The target is a histone acetyltransferase from Streptosporangiaceae, possibly a single domain of it: MNDLVSPQIRRGWLDDAAAVRGVFLAATADMPYLRDTEPDAGTPEWISGFLACGYSHELWVTELRGQIVAFATLSIDQLGHLFVTPGFQRQGIGTDLIVHAQRARPEGLRLHTFQRNAGACRFYERHGFTVSELDDEPGEPDVTYSWRDQPPAQ

The starting binder is a nanobody: EVQLVESGGGLVQPGGSLRLSCAASGVTFSILGMGWFRQAPGKGREFVATHSYDYGSERTNYADSVKGRFTISRDNAGNSVYLQMNSLRAEDTAVYYCLFFVRLYSRHDLFKAYWGQGTQVTVSS

The two are predicted to dock like this:
Amino acid sequence: MNDLVSPQIRRGWLDDAAAVRGVFLAATADMPYLRDTEPDAGTPEWISGFLACGYSHELWVTELRGQIVAFATLSIDQLGHLFVTPGFQRQGIGTDLIVHAQRARPEGLRLHTFQRNAGACRFYERHGFTVSELDDEPGEPDVTYSWRDQPPAQ
Amino acid sequence: EVQLVESGGGLVQPGGSLRLSCAASGVTFSILGMGWFRQAPGKGREFVATHSYDYGSERTNYADSVKGRFTISRDNAGNSVYLQMNSLRAEDTAVYYCLFFVRLYSRHDLFKAYWGQGTQVTVSS
Repeated sequence: MNDLVSPQIRRGWLDDAAAVRGVFLAATADMPYLRDTEPDAGTPEWISGFLACGYSHELWVTELRGQIVAFATLSIDQLGHLFVTPGFQRQGIGTDLIVHAQRARPEGLRLHTFQRNAGACRFYERHGFTVSELDDEPGEPDVTYSWRDQPPAQ
Repeated sequence: EVQLVESGGGLVQPGGSLRLSCAASGVTFSILGMGWFRQAPGKGREFVATHSYDYGSERTNYADSVKGRFTISRDNAGNSVYLQMNSLRAEDTAVYYCLFFVRLYSRHDLFKAYWGQGTQVTVSS
């Protein structure tokens, strides 16, 4: 191969904290509803704590040409975050991360997103997630999606 | 309101020992981890040790520079974290900050890091 241009998924570690913070800030810069609903959610401060504390969950990054361009956080049964840097969206990077998460959690995976985020809702539905709960709280309504790997036919 | 109270810093000779303590109050969220960072003059804040847990699973991590010399621990209630520092060296001189990392009450898995104000450790002959 003359050049490796395909995105590569790997485990994220403490040395990746600055790059992961950069992806988070870039991906959330145009999400005013995040600031309106949960003001602390838009700050990158938690990323160093997440990586440093290494709570028994995983952080996965996507590298492209030596640059971290996306990340996802994965608990025992929950996809907590999935963000792609805006200049790299719609190139299959988000798909590769969600498929990675599904392979890592075949017994079941759930997530929460805002109902108004129609793009995210369609994205998860395309990947086999289905609505399992709607929350119409007075703030910003959200939705819970659930997925599990279907066993092979006998 | 979350408040962190650090103690145990001070002046010690090389080879000596100190025990740092950090007590949290006002934490009503799930604590995912606690730990210690340090910052030497003219340097960035660097990782020292963490004790993490989620749903009963526990894990400790240490920076390579402190392995075998420092031990992190917590009380049974999970609101205090300790750092036993043995065989101290001049390069351990720094302000030590405790960290509590929590999951906020939110279905969007929102996280927050709380940092203490720091306690000075000075290792000098």

The target's site combines a largely nonpolar helical surface, including Trp46, Gly49, Phe50, Ala52 and Cys53, with acidic loop residues such as Asp40 and a polar patch around Gln78, His112 and Asp142. The binder's CDR2 and framework meet the end of the helix, while CDR3 spans the helix and the polar patch. Residues are numbered sequentially along each chain, not by an antibody scheme. All structures and outcomes here are computed, and none has been measured. Each variant is compared with the parent sequence, meaning the best design so far.

F101N with K112V is predicted to weaken binding. In the parent's CDR3, Phe101 lies against target Trp46, Gly49, Phe50 and Cys53, and Lys112 forms a salt bridge with target Asp40. The variant cannot be placed reliably, so its contacts are unknown, but a small polar amide probably covers the helix poorly.

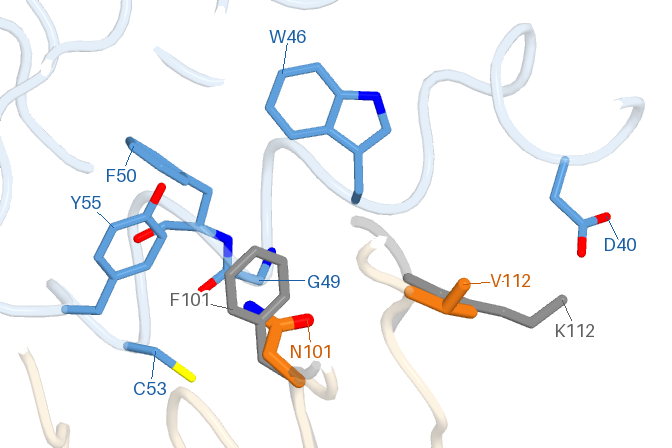
F101N and K112V, overlaid on the parent's pose near target Asp40, Trp46 and Phe50, with old side chains gray, new ones orange and target residues blue. These views use one predicted model apiece and draw its polar contacts as dashes; the text follows the consensus of the predictions, so the two can differ.

For S52N with R107G, predicted binding is reduced. Binder Ser52, in CDR2, hydrogen-bonds to the backbone of target Cys53, while Arg107, in CDR3, pairs with target Asp135 and Asp142. No dependable pose emerges. Asparagine may crowd the helix end, and glycine offers the acids no charge.

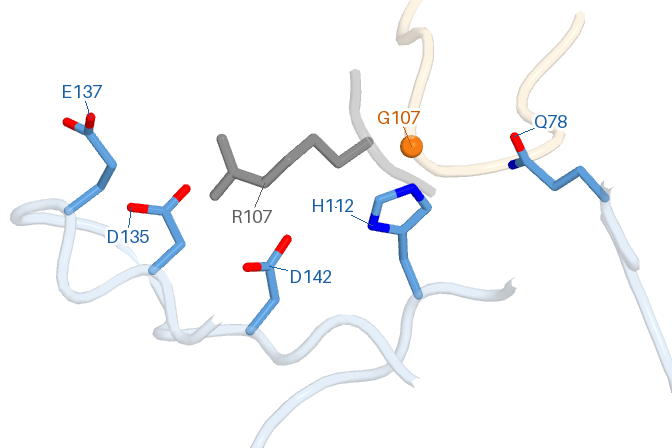
R107G, overlaid on the parent's pose near target His112, Asp135 and Asp142.

The predicted effect of S57F with S106D is negative. Neither binder serine, in CDR2 and CDR3 respectively, touches the target consistently, and the variant's placement is uncertain, so the contacts do not explain the result.

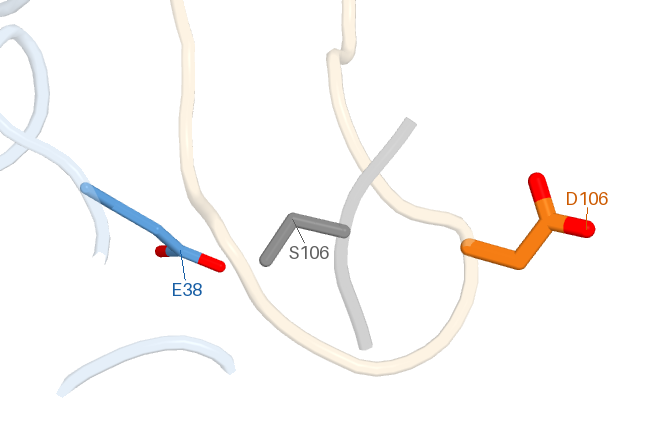
S106D, overlaid on the parent's pose near target Glu38.

F101K with R107N is predicted to bind worse. These CDR3 changes put a charge where the binder's aromatic ring covered the target helix and remove the charge that paired with the target's aspartates. Either could account for the lack of a reliable pose.

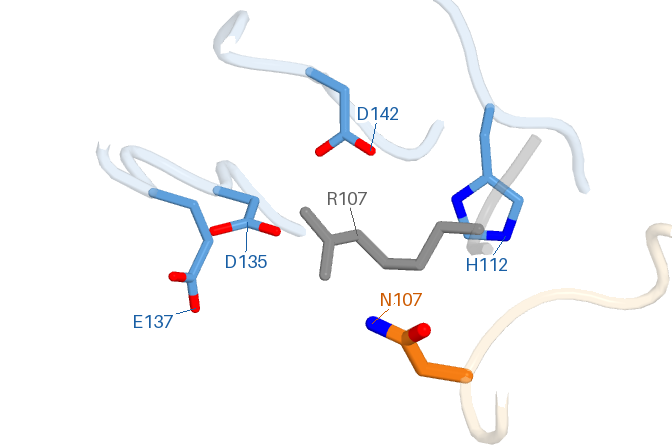
R107N, overlaid on the parent's pose near target His112, Asp135 and Asp142.

T50S with A113S is predicted to strengthen binding. In CDR2, Ser50 keeps threonine's hydrogen bond to the backbone of target Ala52 but gives up its packing on Ala52 and Cys53. In CDR3, Ala113 only grazed the helix, whereas Ser113 hydrogen-bonds to the backbone of target Glu45. That bond may outweigh the lost packing, which includes binder Leu32 against target Tyr55, though the changes are not tested separately. Both enter the parent sequence.

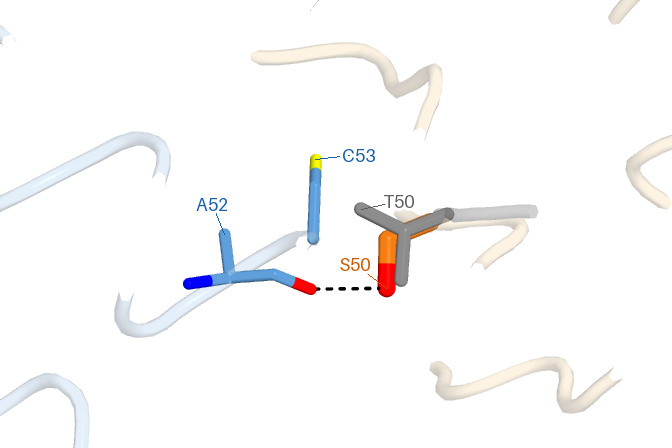
T50S beside target Ala52 and Cys53.

S52A with D109N is predicted to be harmful. Alanine lacks the hydroxyl of binder Ser52, which bonds to target Cys53. In CDR3, Asp109 hydrogen-bonds to target Gln78, and asparagine keeps its shape while turning an acceptor into a donor. This may disturb the pairing, but the pose is too uncertain to tell.

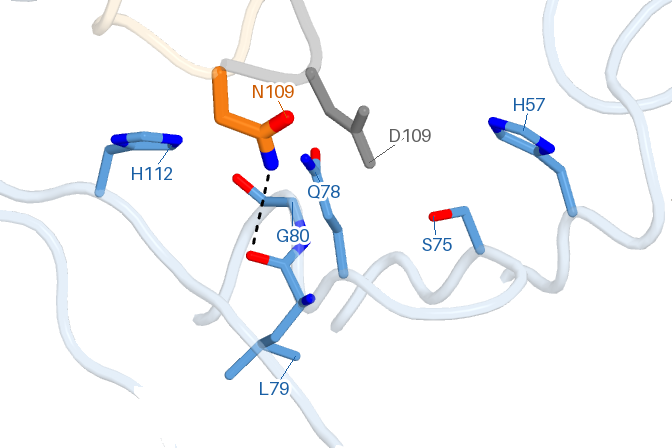
D109N near target Ser75, Gln78 and Gly80.

G35I with R107Y is predicted to bind far worse. Binder Gly35, in CDR1, just reaches target Cys53, so a branched side chain may not fit there. Tyrosine cannot reproduce the salt bridge that binder Arg107 now makes with target Glu133. The variant finds no convincing pose.

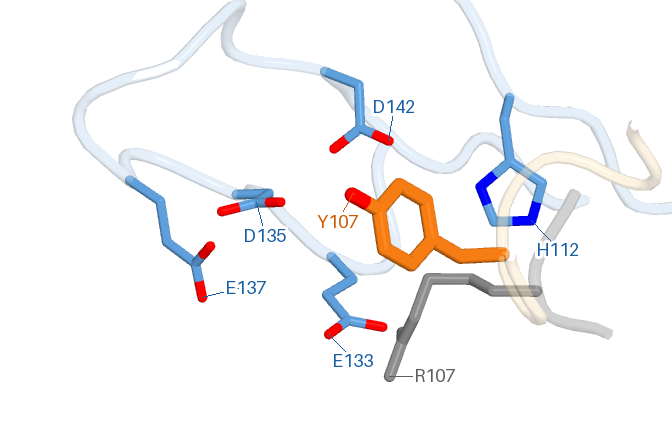
R107Y near target His112, Glu133 and Asp135.

With I31T and S52A, predicted binding is greatly reduced and the pose is unresolved. Binder Ile31, in CDR1, has no lasting target contact, whereas Ser52 lies against target Cys53 and Tyr55. The recurrence of S52A casts suspicion on alanine here, although I31T could affect loop shape.

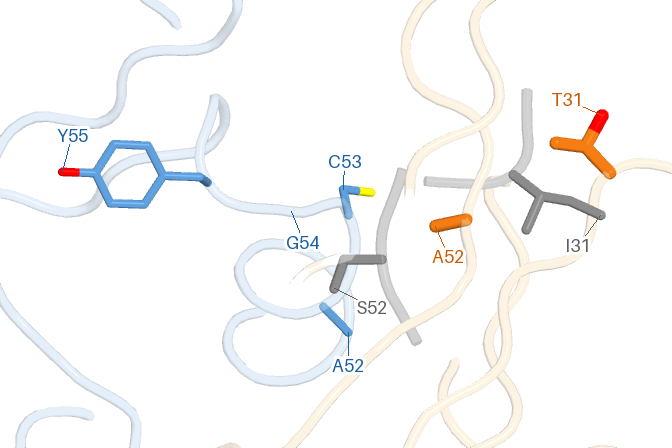
S52A and I31T, shown with target Ala52, Cys53 and Tyr55.

F101W with R103K is predicted to weaken binding sharply. In CDR3, Arg103 only brushes target His57, while Phe101 fits against the helix and the adjoining target Gly54. No pose is trustworthy, but tryptophan may be too large for that space despite being aromatic.

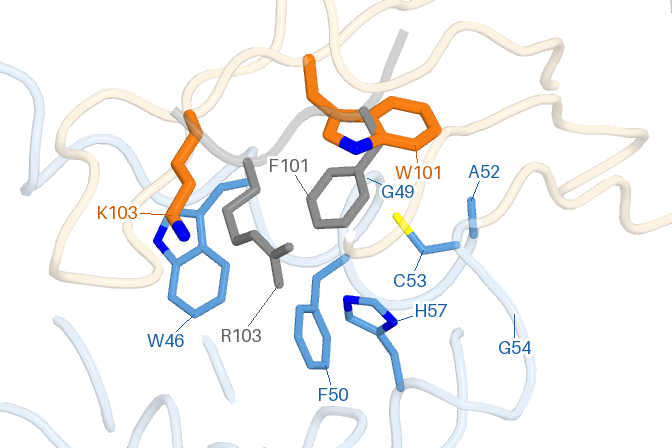
F101W and R103K, shown with target Trp46, Phe50, Cys53 and His57.

Y53K with L104R has a strongly negative predicted effect. Binder Tyr53, in CDR2, skims target Tyr55 and Ser56, and Leu104, in CDR3, rests on target Pro39. Both become long and positively charged, and the variant cannot be positioned reliably. Such modest contacts do not explain so large a loss.

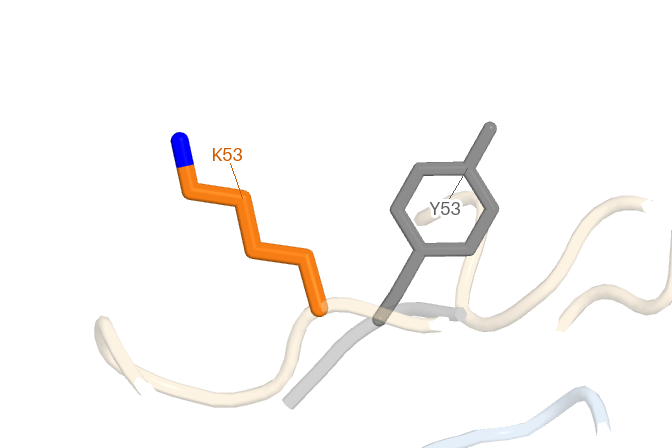
Y53K, with no target residue close enough to be drawn.

F111Y with K112Y is predicted to bind worse. In CDR3, Phe111 sits among target Trp46, Phe50, His57 and His81, where an added hydroxyl may lack room or a partner. Tyrosine at binder position 112 puts a bulky ring beside target Asp40. The variant's own contacts remain uncertain.

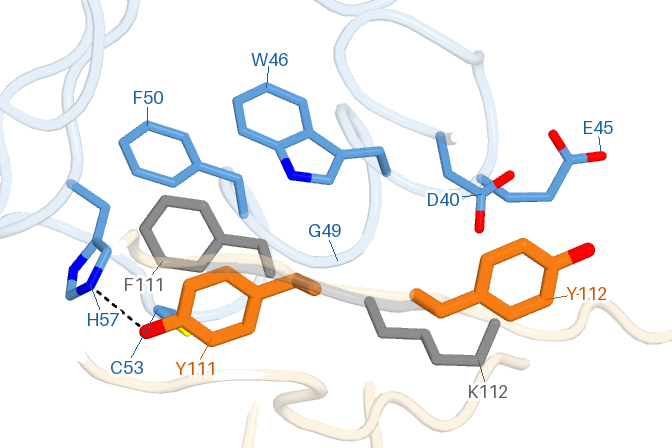
F111Y and K112Y near target Asp40, Trp46, Phe50 and His57.

For S106A with K112A, predicted binding is greatly improved. Binder position 106 loses a marginal contact with target Gln78, and Ala112 still packs against target Asp40 without lysine's salt bridge. Elsewhere in CDR3, Tyr105, the Arg107 backbone and His108 gain hydrogen bonds to target Glu38, Arg110 and His112, respectively, while Arg107 stops packing on His112. The smaller side chains may let the loop settle better, and the salt bridge appears dispensable. Both changes are carried forward.

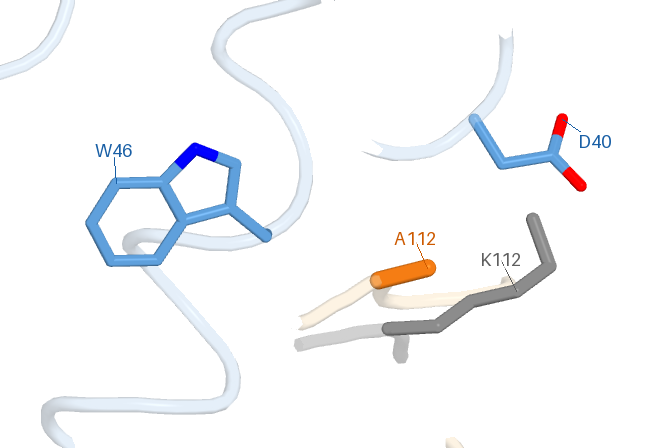
K112A beside target Asp40 and Trp46.

L104G with S113F is predicted to be very harmful. Binder Ser113 now hydrogen-bonds to the backbone of target Glu45, Trp46 and Gly49, which a bulky phenyl ring cannot do. Binder Leu104 only grazes target Glu38 and Ala41, but glycine could loosen CDR3. No reliable pose is obtained.

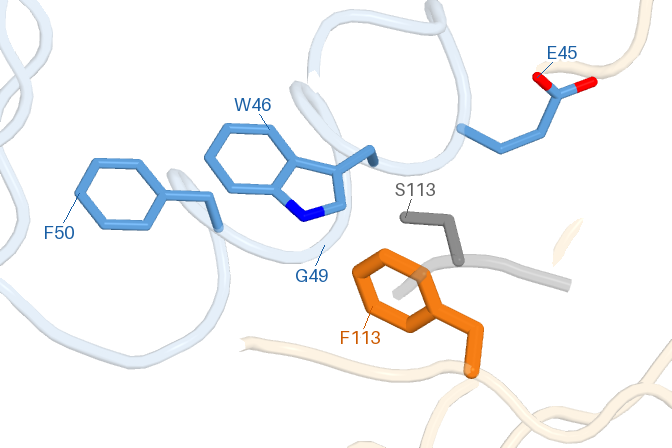
S113F near target Glu45, Trp46 and Gly49.

R59K with F101M is predicted to bind much worse, with no settled pose. Arg59, in CDR2, lies against target Tyr55, and lysine keeps its charge but lacks its flat guanidinium group. Methionine at binder position 101 remains nonpolar, yet may cover target Gly49, Phe50 and Cys53 less well than a rigid ring.

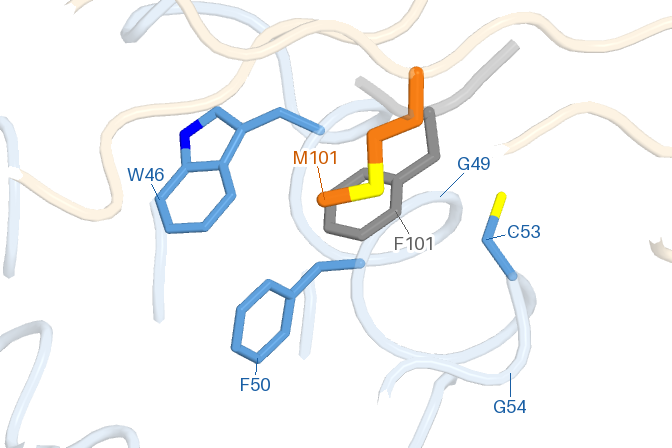
F101M near target Gly49, Phe50 and Cys53.

S52G with Y105H is predicted to be helpful. Binder Gly52 gives up the hydrogen bond to target Cys53 and touches it only lightly, while His105 loses tyrosine's contacts with target Glu38. Binder Asp109, however, gains a hydrogen bond to target Gln78. The changed residues' own contacts do not explain the improvement. Since variants with alanine or asparagine at position 52 fared worse, glycine may offer useful room or flexibility. Both changes join the parent sequence.

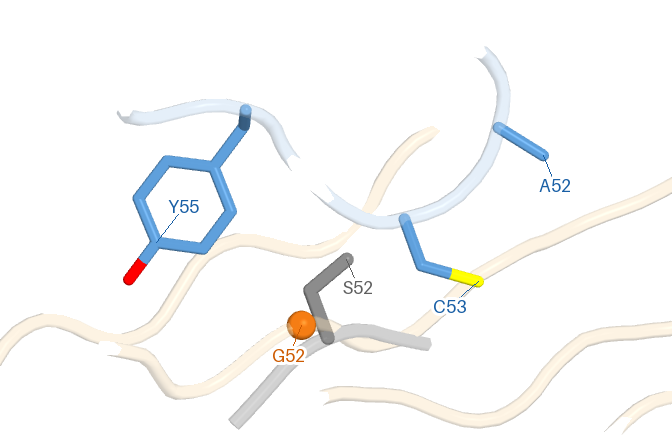
S52G beside target Ala52, Cys53 and Tyr55.

F101V with R107D is predicted to weaken binding greatly. Valine probably covers too little of the target helix. Binder Arg107 lies near the like charge of target Arg110 but pairs with target Glu133, which aspartate would be expected to repel. The variant has no credible pose.

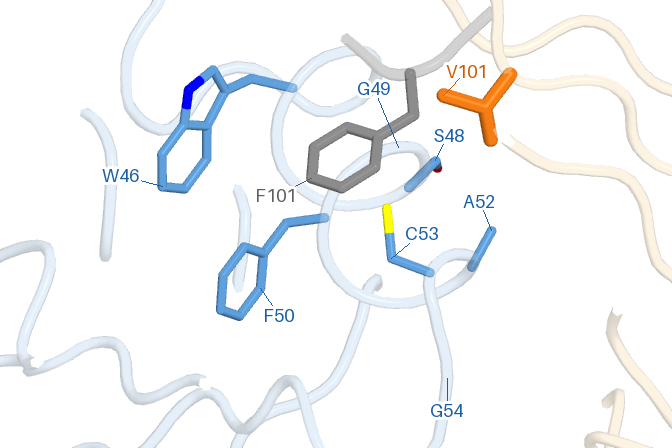
F101V near target Gly49, Phe50, Cys53 and Gly54.

With D109T and S113I, predicted binding falls steeply and the placement is uncertain. Binder Asp109 hydrogen-bonds to target Ser75 and Gln78, which the shorter, neutral threonine may not reach in the same way. Isoleucine replaces the hydroxyl of binder Ser113 with nonpolar bulk beside the target's helical backbone.

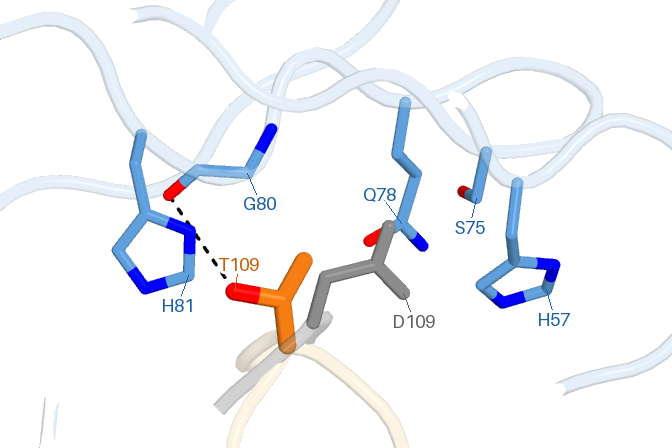
D109T near target Ser75, Gln78 and His81.

The best design carries T50S, S52G, Y105H, S106A, K112A and A113S, has a confidently modelled interface, and is predicted to bind far better than the start: EVQLVESGGGLVQPGGSLRLSCAASGVTFSILGMGWFRQAPGKGREFVASHGYDYGSERTNYADSVKGRFTISRDNAGNSVYLQMNSLRAEDTAVYYCLFFVRLHARHDLFASYWGQGTQVTVSS

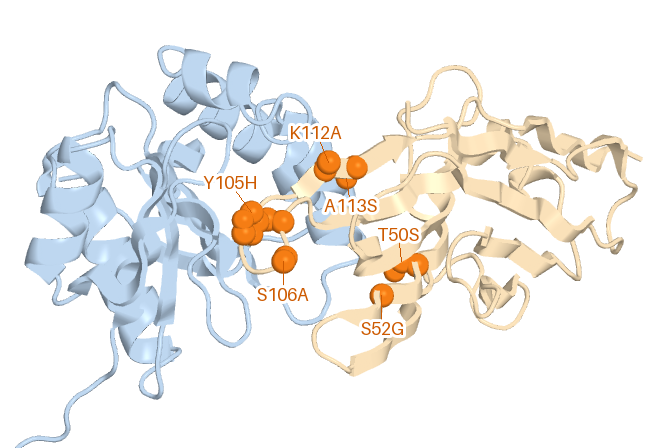
The final complex, with the target pale blue, the binder pale orange and side chains that differ from the start as orange spheres.

For this target, the predictions favor phenylalanine at binder positions 101 and 111, covering the helix around target Trp46, Phe50 and Cys53, with support from Leu99 and the framework's Phe37 and Phe47. At the polar patch, they favor binder Arg107 paired with target Glu133, His108 bonded to target Asp142, and Asp109 bonded to target Ser75 and Gln78. Near the helix they favor small binder residues: serine at 50 and 113 to bond with its backbone, glycine at 52 and alanine at 112. They disfavor replacing Phe101, even with another nonpolar residue, removing the positive charge at 107 or the carboxylate at 109, and adding bulk at 113. Because every variant carries paired changes, these preferences are inferences, best supported at positions 101 and 107, where varied replacements consistently accompany weaker predicted binding.